# Nanobody variants against yeast Tah1

The target is Tah1, the TPR repeat-containing protein associated with Hsp90, from Saccharomyces cerevisiae.

Target sequence: SQFEKQKEQGNSLFKQGLYREAVHCYDQLITAQPQNPVGYSNKAMALIKLGEYTQAIQMCQQGLRYTSTAEHVAIRSKLQYRLELAQGAVGSVQIPVVEVDELPEGYDRS

Starting nanobody, numbered sequentially along the chain: EVQVVESGGGLVQPGGSLRLSCAASGFPSDDIPLVYGWYRQAPGNQHERVAIILSDSYKEYPDSVKGRFTISRDNAKNTGYLQMNSLKSEDTAVYYCATFDIFDVARNEFYWGQGTQVTVSS

The two are predicted to dock like this:
Amino acid sequence: SQFEKQKEQGNSLFKQGLYREAVHCYDQLITAQPQNPVGYSNKAMALIKLGEYTQAIQMCQQGLRYTSTAEHVAIRSKLQYRLELAQGAVGSVQIPVVEVDELPEGYDRS
Amino acid sequence: EVQVVESGGGLVQPGGSLRLSCAASGFPSDDIPLVYGWYRQAPGNQHERVAIILSDSYKEYPDSVKGRFTISRDNAKNTGYLQMNSLKSEDTAVYYCATFDIFDVARNEFYWGQGTQVTVSS
């Protein structure tokens, strides 16, 4: 379908590190299917890679509105994780989003 | 190729405990912690999520298992765990591990294991 072709194009750009271009493709997904959480989820990830955390938060919040069924469990989880990552970055904590889950293996949590 | 394999199921008496493991391999991004979820399905029922871990600080459980089940993970081993305590006959089901790479924009479905049987019976 046209939606799948546009998603694949955006995903290809994302894998190449062309995140701004990927955002453009994902915007087209949102325009085509505004109640499909896929466009919001993928756009949020590209925005996180661009360091645009406030916009990423907004995309995650919008996408979560459309994840109410059992078949949306995986994408709801992705959106929730991406929301937490972006919110942490906006809060000006010194922990970069990627490094929160990369704590040293010898790290003790006592 | 991605593989997800559960283990640790078995037969246990009510009040007993089991620890399930979910070994994940074949992901290209092994420097990014995986998301793990545990689902169960009893005969005639739909899958019910019993735990999910998105980060060390974000875990969710339904009320039916809250306080009895604990999800955890070992990112160095790409392995998720479900500790199940105070087991009841209602917990009898096939338990499935679901996982995914949070940074994967191409796939919006979980990778699922084949399941491990948990039977709680006197």

None of these binders has been made or assayed; all structures and binding effects are predictions.

## CDR2 and CDR3 against the target helices

Problem: The starting binder has no reliably modelled pose, so its contacts are unknown. What happens with valine in place of its Leu54 and serine in place of its Ala106?

Solution: The pair is predicted to be beneficial, and this variant becomes the incumbent, the design on which further edits are made. Val54 rests against target Ser77 and Tyr81, while Ser106 hydrogen-bonds to target Lys15. Either edit may help settle the binder.

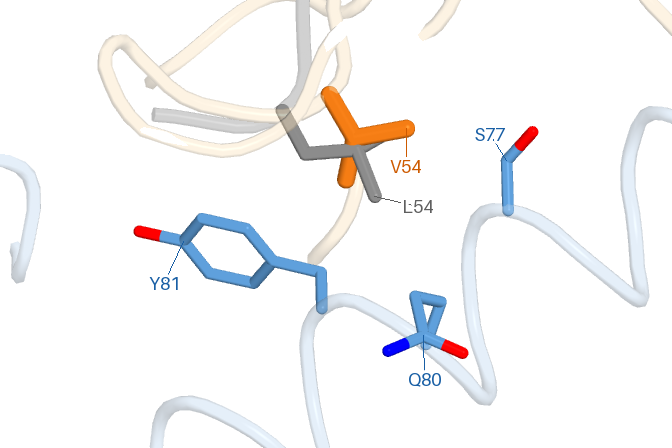
Valine in place of binder Leu54 beside target Ser77, Gln80 and Tyr81, with the old side chain gray, the new one orange and target residues blue. The close-ups each come from a single predicted structure, whose polar contacts are dashed; some don't hold up in repeat predictions, and the text doesn't count them.

Problem: In CDR3, Phe100 touches target Ala74, Ser77 and Lys78; Ile102 touches target Lys78 and Tyr81; and Asn108 hydrogen-bonds to that lysine. What follows from isoleucine in place of Phe100, alanine in place of Ile102 and aspartate in place of Asn108?

Solution: Predicted affinity is much higher, and all three edits carry forward. Asp108 forms salt bridges with target Lys7 and Lys78 and touches target Ile75. Ile100 still meets target Lys78, and Ala102 still meets target Tyr81. A carboxylate between lysines is a plausible source of the gain, though no edit is isolated.

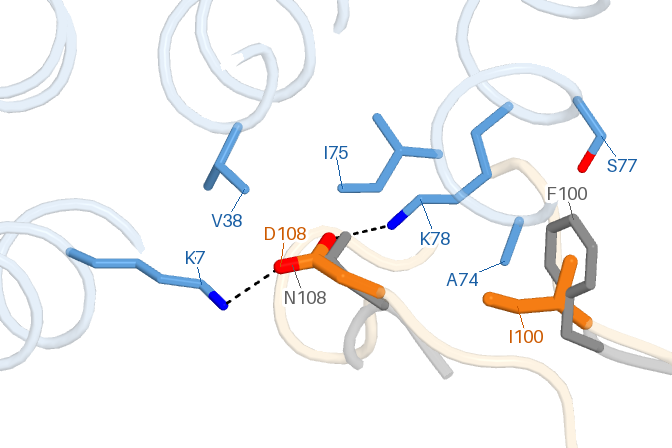
Aspartate in place of binder Asn108 and isoleucine in place of Phe100, near target Lys7, Ile75 and Lys78.

Problem: Binder Ser57 hydrogen-bonds to target Glu84, and Ile100 lies against target Lys78. How does the binder fare with threonine in place of Ser57 and leucine in place of Ile100?

Solution: The variant is predicted to be neutral, so the incumbent stays. Thr57 keeps the bond and Leu100 adds target Ala74, while binder Val35 leaves target Ser77 and Tyr58 loses its hydrogen bond to target Gln80. The similar side chains probably do similar jobs.

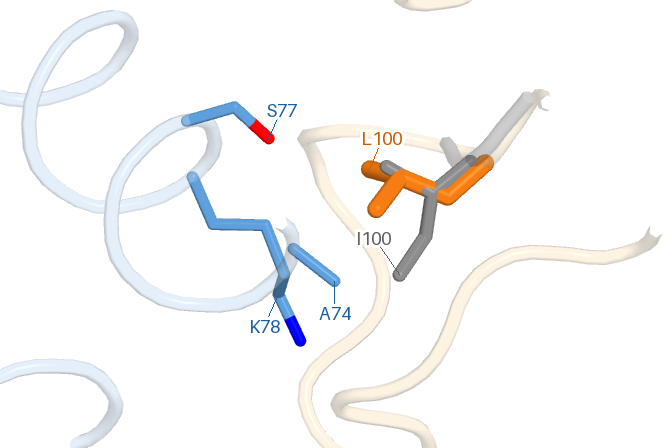
Leucine in place of binder Ile100, near target Ala74, Ser77 and Lys78.

## Around target Tyr81 and Glu84

Problem: In CDR2, Val54 contacts target Ser77, Gln80 and Tyr81, and Ser55 hydrogen-bonds to target Glu84. What comes of isoleucine in place of Val54 and threonine in place of Ser55?

Solution: Predicted affinity is about the same, and the incumbent holds. Both positions keep their partners, and Thr55 also reaches target Tyr81. Binder Ser57 and Tyr58 lose hydrogen bonds, perhaps offsetting the extra packing.

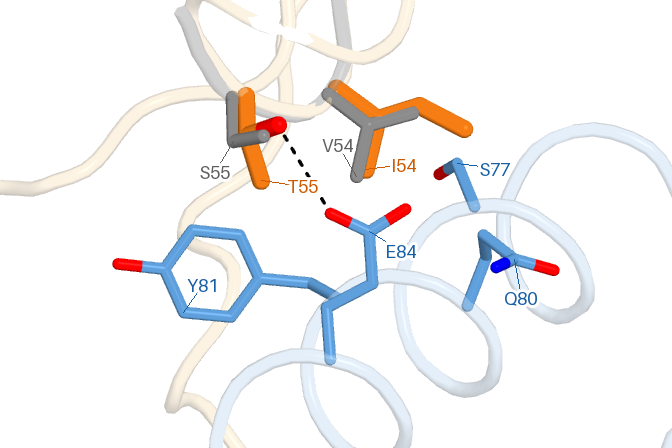
Isoleucine in place of binder Val54 and threonine in place of Ser55, near target Ser77, Gln80, Tyr81 and Glu84.

Problem: Binder Ser55 bonds to target Glu84, and the backbone of CDR3 Arg107 bonds to target Lys78. What about tyrosine in place of Ser55 and methionine in place of Arg107?

Solution: The edits are predicted to be tolerated, without displacing the incumbent. Tyr55 keeps the bond and lies against target Tyr81 and Glu84, while CDR1 contacts shift from Pro33 and Val35 to Leu34. Met107 retains the backbone bond, which presumably depends little on the side chain.

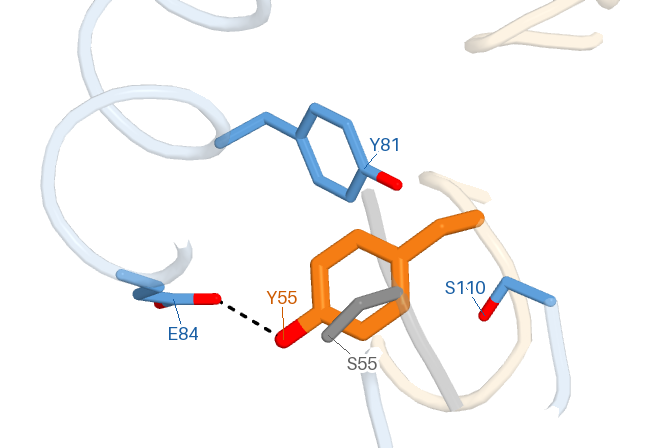
Tyrosine in place of binder Ser55, near target Tyr81 and Glu84.

Problem: Binder Tyr58 touches and hydrogen-bonds to target Gln80. Binder Ala102 touches target Tyr81 and bonds through its backbone to target Arg82. What is the effect of asparagine in place of Tyr58 and phenylalanine in place of Ala102?

Solution: The modelled interface deteriorates, and neither edit is kept. Asn58 bonds to target Glu84, which binder Ser57 releases. Phe102 adds target Ser77 and Lys78, but binder Ser106 loses its backbone bond to target Lys7. The new ring may nudge CDR3 aside, although the CDR2 edit could also be responsible.

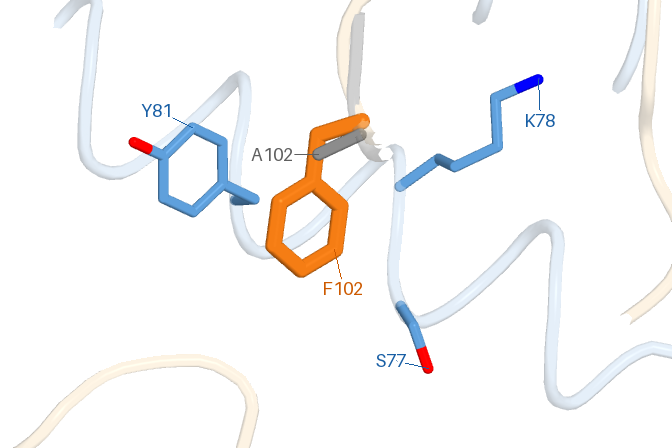
Phenylalanine in place of binder Ala102, near target Ser77, Lys78 and Tyr81.

Problem: Binder Ala102 meets target Tyr81, and Phe103 lies against target Met45, Tyr81 and Leu85. What happens with glycine in place of Ala102 and threonine in place of Phe103?

Solution: The pair is predicted to be neutral, leaving the incumbent in place. Gly102 keeps only the backbone bond to target Arg82, and Thr103 loses target Leu85. Among other shifts, a new salt bridge between binder Glu60 and target Arg76 may compensate.

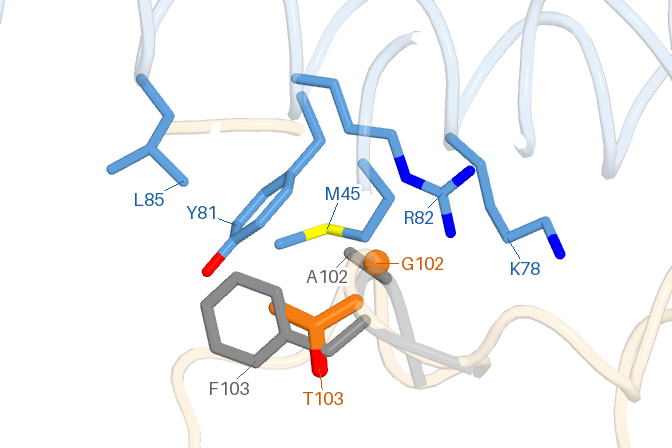
Glycine in place of binder Ala102 and threonine in place of Phe103, near target Met45, Tyr81, Arg82 and Leu85.

Problem: Binder Val54 and Ala102 both touch target Tyr81. How does the interface respond to isoleucine in place of Val54 and valine in place of Ala102?

Solution: Predicted affinity hardly moves, and the incumbent remains. Both residues keep their partners. Binder Ser55 and Tyr58 gain packing, while Ser57, Tyr58 and Ser106 lose hydrogen bonds, so the added bulk seems merely to trade contacts.

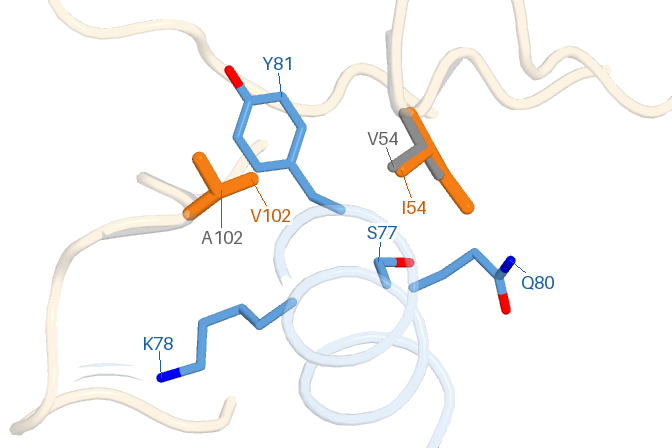
Isoleucine in place of binder Val54 and valine in place of Ala102, near target Ser77, Lys78, Gln80 and Tyr81.

## CDR3 at the target's asparagines and lysines

Problem: Binder Val105 nestles against target Asn11, Phe14, Asn42 and Met45, its backbone bonded to both asparagines. Binder Asp108 pairs with target Lys7 and Lys78. What results from glutamate in place of Val105 and methionine in place of Asp108?

Solution: The variant is predicted to be severely damaging and is set aside. Glu105 keeps the backbone bonds and reaches target Lys15, but leaves target Phe14 and Met45. Met108 touches target Val38 and Ile75 without salt bridges, and binder Asp104 loses its backbone bond to target Arg82. Lost charge pairing and lost nonpolar packing may both contribute.

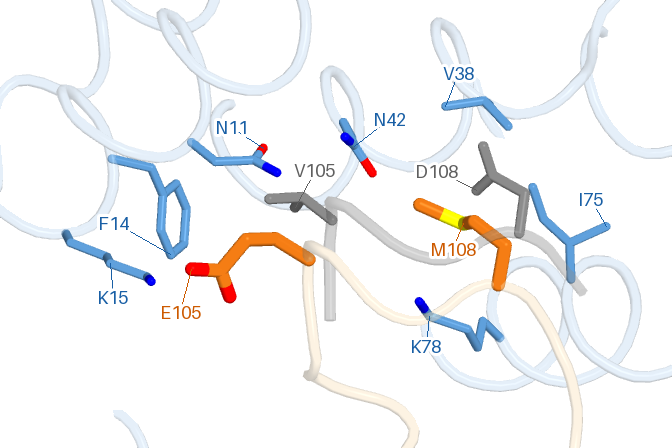
Glutamate in place of binder Val105 and methionine in place of Asp108, near target Asn11, Phe14, Lys15, Ile75 and Lys78.

Problem: Binder Ala102 sits by target Tyr81, Val105 by target Phe14 and Met45, and Asp108 by the target lysines. What about glutamine in place of Ala102, threonine in place of Val105 and methionine in place of Asp108?

Solution: Predicted affinity is far lower, and the incumbent stands. No dependable pose emerges, so contacts cannot explain the result. Like the previous variant, this one removes the charge at binder position 108 and makes 105 more polar, suggesting that at least one of those changes is costly.

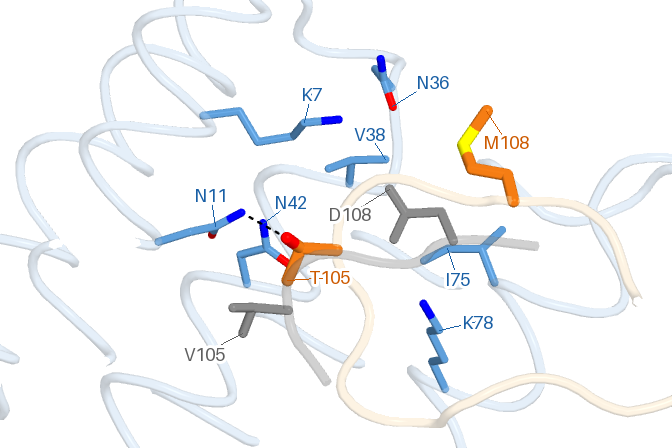
Threonine in place of binder Val105 and methionine in place of Asp108, near target Lys7, Asn11, Asn42 and Lys78.

## CDR1 and its neighbours at target Tyr81

Problem: CDR1 Pro33 touches target Tyr81, and CDR2 Ser55 bonds to target Glu84. What follows from arginine in place of Pro33 and threonine in place of Ser55?

Solution: The modelled interface improves, making this variant the incumbent. Both new residues touch target Tyr81 and Thr55 keeps its bond, though binder Tyr58 loses its hydrogen bond to target Gln80. Threonine's extra methyl or the removal of proline's backbone constraint may help. Thr55 makes the same contacts in an earlier neutral variant, so contacts alone do not explain the gain.

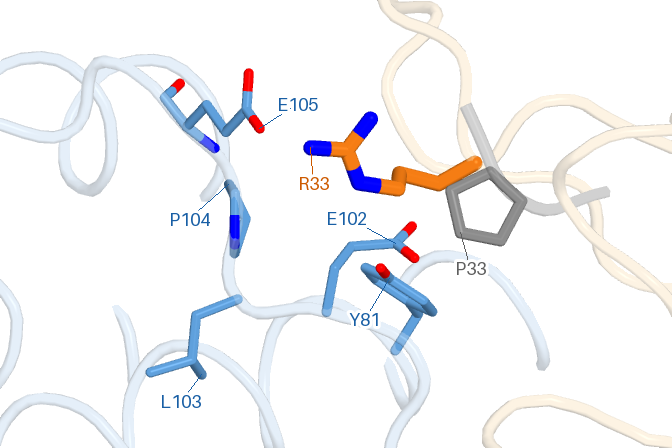
Arginine in place of binder Pro33, near target Tyr81, Glu102 and Glu105.

Problem: Binder Arg33 now touches target Tyr81, while Asp56 in CDR2 has no stable partner. What comes of isoleucine in place of Arg33 and glutamate in place of Asp56?

Solution: The edits are predicted to be neutral and are not adopted. Ile33 still touches target Tyr81, and Glu56 remains unengaged. A positive charge therefore seems unnecessary at binder position 33.

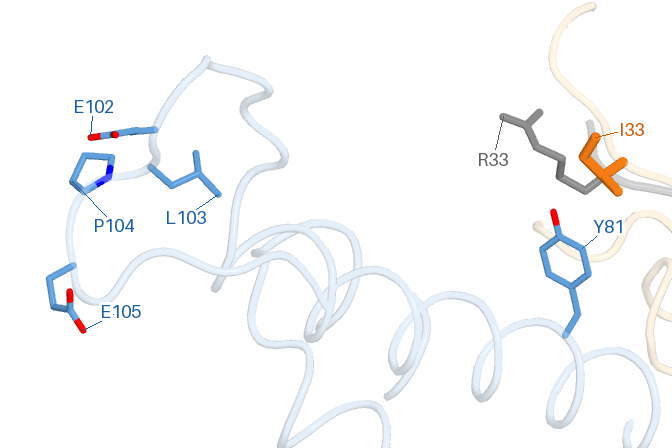
Isoleucine in place of binder Arg33, near target Tyr81, Glu102 and Glu105.

Problem: Binder Tyr58 leans on target Gln80, and Phe103 on target Met45, Tyr81 and Leu85. What happens with glutamine in place of each?

Solution: Predicted affinity is essentially level, so the incumbent stays. Gln58 hydrogen-bonds to target Glu84 and the backbone of target Gln80. Gln103 touches and bonds to target Tyr81 but gives up the other partners. New polar bonds may balance the lost packing.

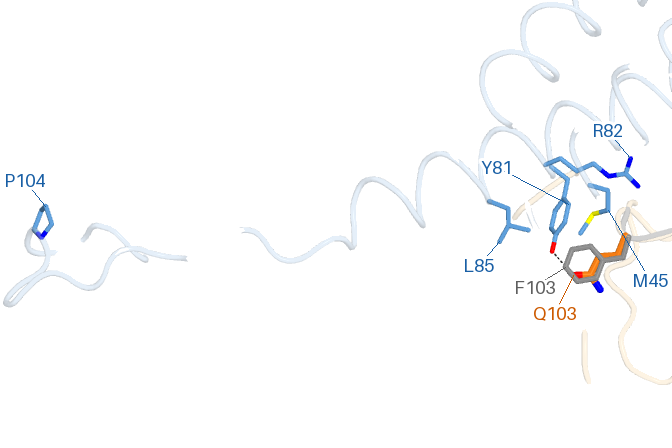
Glutamine in place of binder Phe103, near target Met45, Tyr81 and Leu85.

## The centre and rim of the interface

Problem: Binder Ile52 only grazes target Val73 and Ser77, and Asp101 brushes target Lys78, while Val105 sits among target Asn11, Phe14, Asn42 and Met45. What is the effect of serine in place of Ile52, tyrosine in place of Asp101 and leucine in place of Val105?

Solution: The combination is predicted to be deleterious and is dropped. Ser52 makes no lasting contact, Tyr101 stays marginal, and Leu105 keeps valine's partners. Binder Ser106 switches its hydrogen bond from target Lys15 to target Asn11. Leucine may shift the loop, but the contacts give no clear cause.

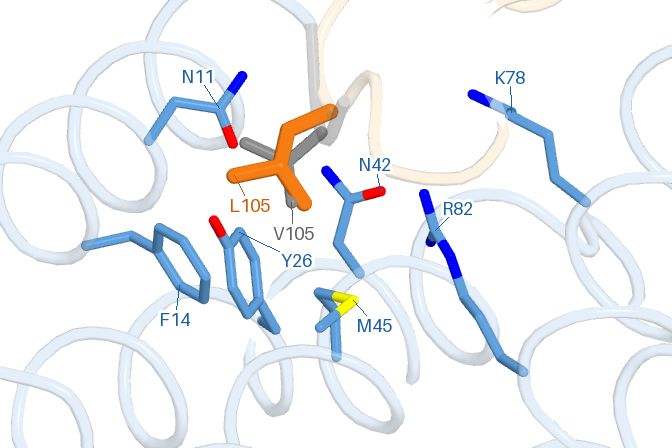
Leucine in place of binder Val105, near target Asn11, Phe14, Asn42 and Met45.

Problem: Binder Arg33 contacts target Tyr81, and Tyr58 contacts target Gln80. How does the binder fare with isoleucine in place of Arg33 and leucine in place of Tyr58?

Solution: The pair is predicted to be tolerated, with no gain over the incumbent, which stays. Both contacts persist, suggesting that aliphatic side chains can supply this packing.

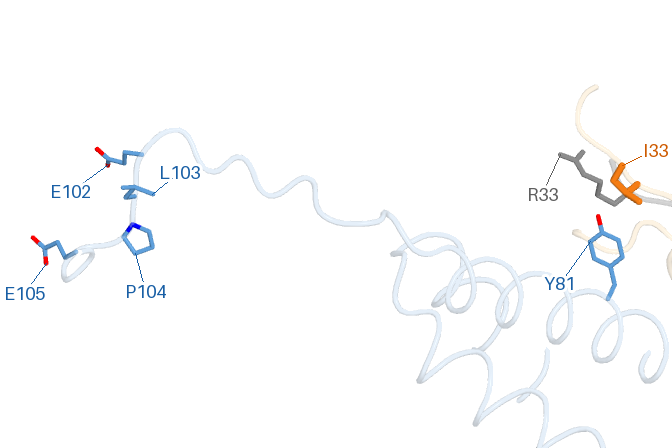
Isoleucine in place of binder Arg33, near target Tyr81, Leu103 and Pro104.

## CDR1 and CDR2 at target Ser77

Problem: Binder Val35 touches target Ser77; Val54 touches target Ser77, Gln80 and Tyr81; and binder Asp56 is unengaged. What results from isoleucine in place of Val35, aspartate in place of Val54 and lysine in place of Asp56?

Solution: Predicted affinity is lower, and the incumbent holds. Ile35 adds target Lys78 and Tyr81, and Lys56 reaches target Val98 and Leu103. However, Asp54 retains only target Ser77, and binder Thr55 and Tyr58 change packing partners. A carboxylate is costly to bury and may unseat CDR2, though its effect is not isolated.

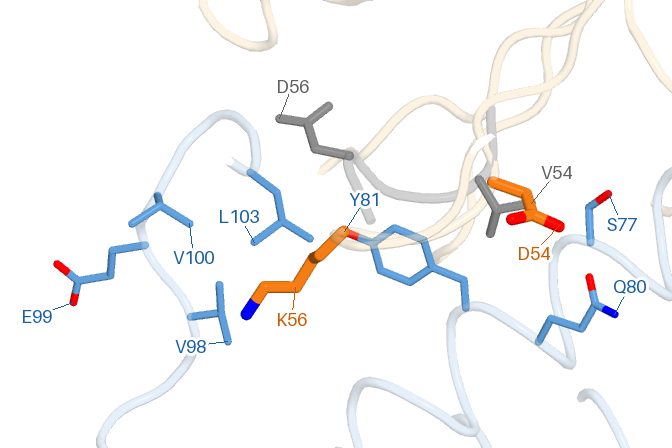
Aspartate in place of binder Val54 and lysine in place of Asp56, near target Ser77, Gln80, Tyr81, Val98 and Leu103.

Problem: Binder Val35 and Val54 both rest against the target helix at Ser77. What about histidine in place of Val35 and tyrosine in place of Val54?

Solution: The modelled interface deteriorates sharply, and the edits are discarded. The binder cannot be placed reliably, leaving no contacts to interpret. One or both rings may be too large for the space the valines occupy.

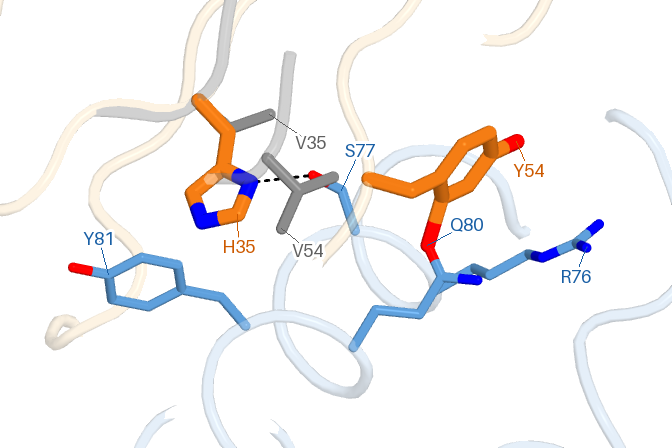
Histidine in place of binder Val35 and tyrosine in place of Val54, near target Arg76, Ser77, Gln80 and Tyr81.

## The whole interface

The best design overall carries Arg33, Val54, Thr55, Ile100, Ala102, Ser106 and Asp108. Its interface is confidently modelled, and its predicted affinity is far higher than that of the start.

Final sequence: EVQVVESGGGLVQPGGSLRLSCAASGFPSDDIRLVYGWYRQAPGNQHERVAIIVTDSYKEYPDSVKGRFTISRDNAKNTGYLQMNSLKSEDTAVYYCATIDAFDVSRDEFYWGQGTQVTVSS

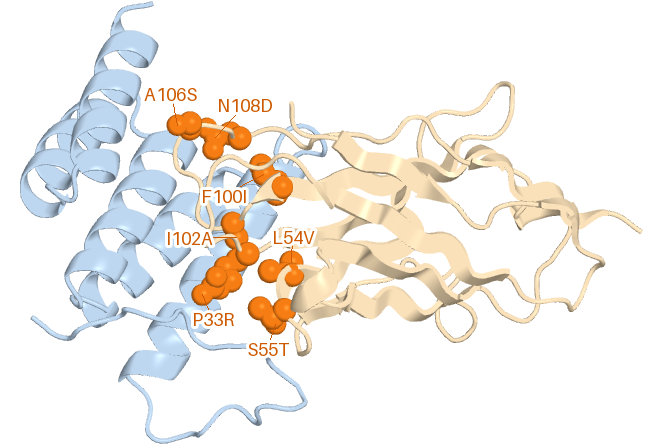
The final complex, with the target pale blue, the binder pale orange and side chains that differ from the start as orange spheres.

The predictions favor a CDR3 whose backbone hydrogen-bonds to target Lys7, Asn11, Asn42, Lys78 and Arg82. On that loop, they favor aspartate at 108 between target Lys7 and Lys78, a compact nonpolar valine at 105 against target Phe14 and Met45, and serine at 106 within reach of target Lys15. An aliphatic residue suits binder position 100, and a small one suits 102.

Along the target helix from Ser77 to Glu84, they favor valine at binder position 35, valine or isoleucine at 54, and a hydroxyl at 55 to meet target Glu84. Binder positions 33, 58, 103 and 107 appear more permissive.

The changes to avoid, each seen only alongside other edits, are removing the charge at binder position 108, putting a polar or larger residue at 105, adding much bulk at 102, placing rings at 35 and 54, and introducing an acid at 54.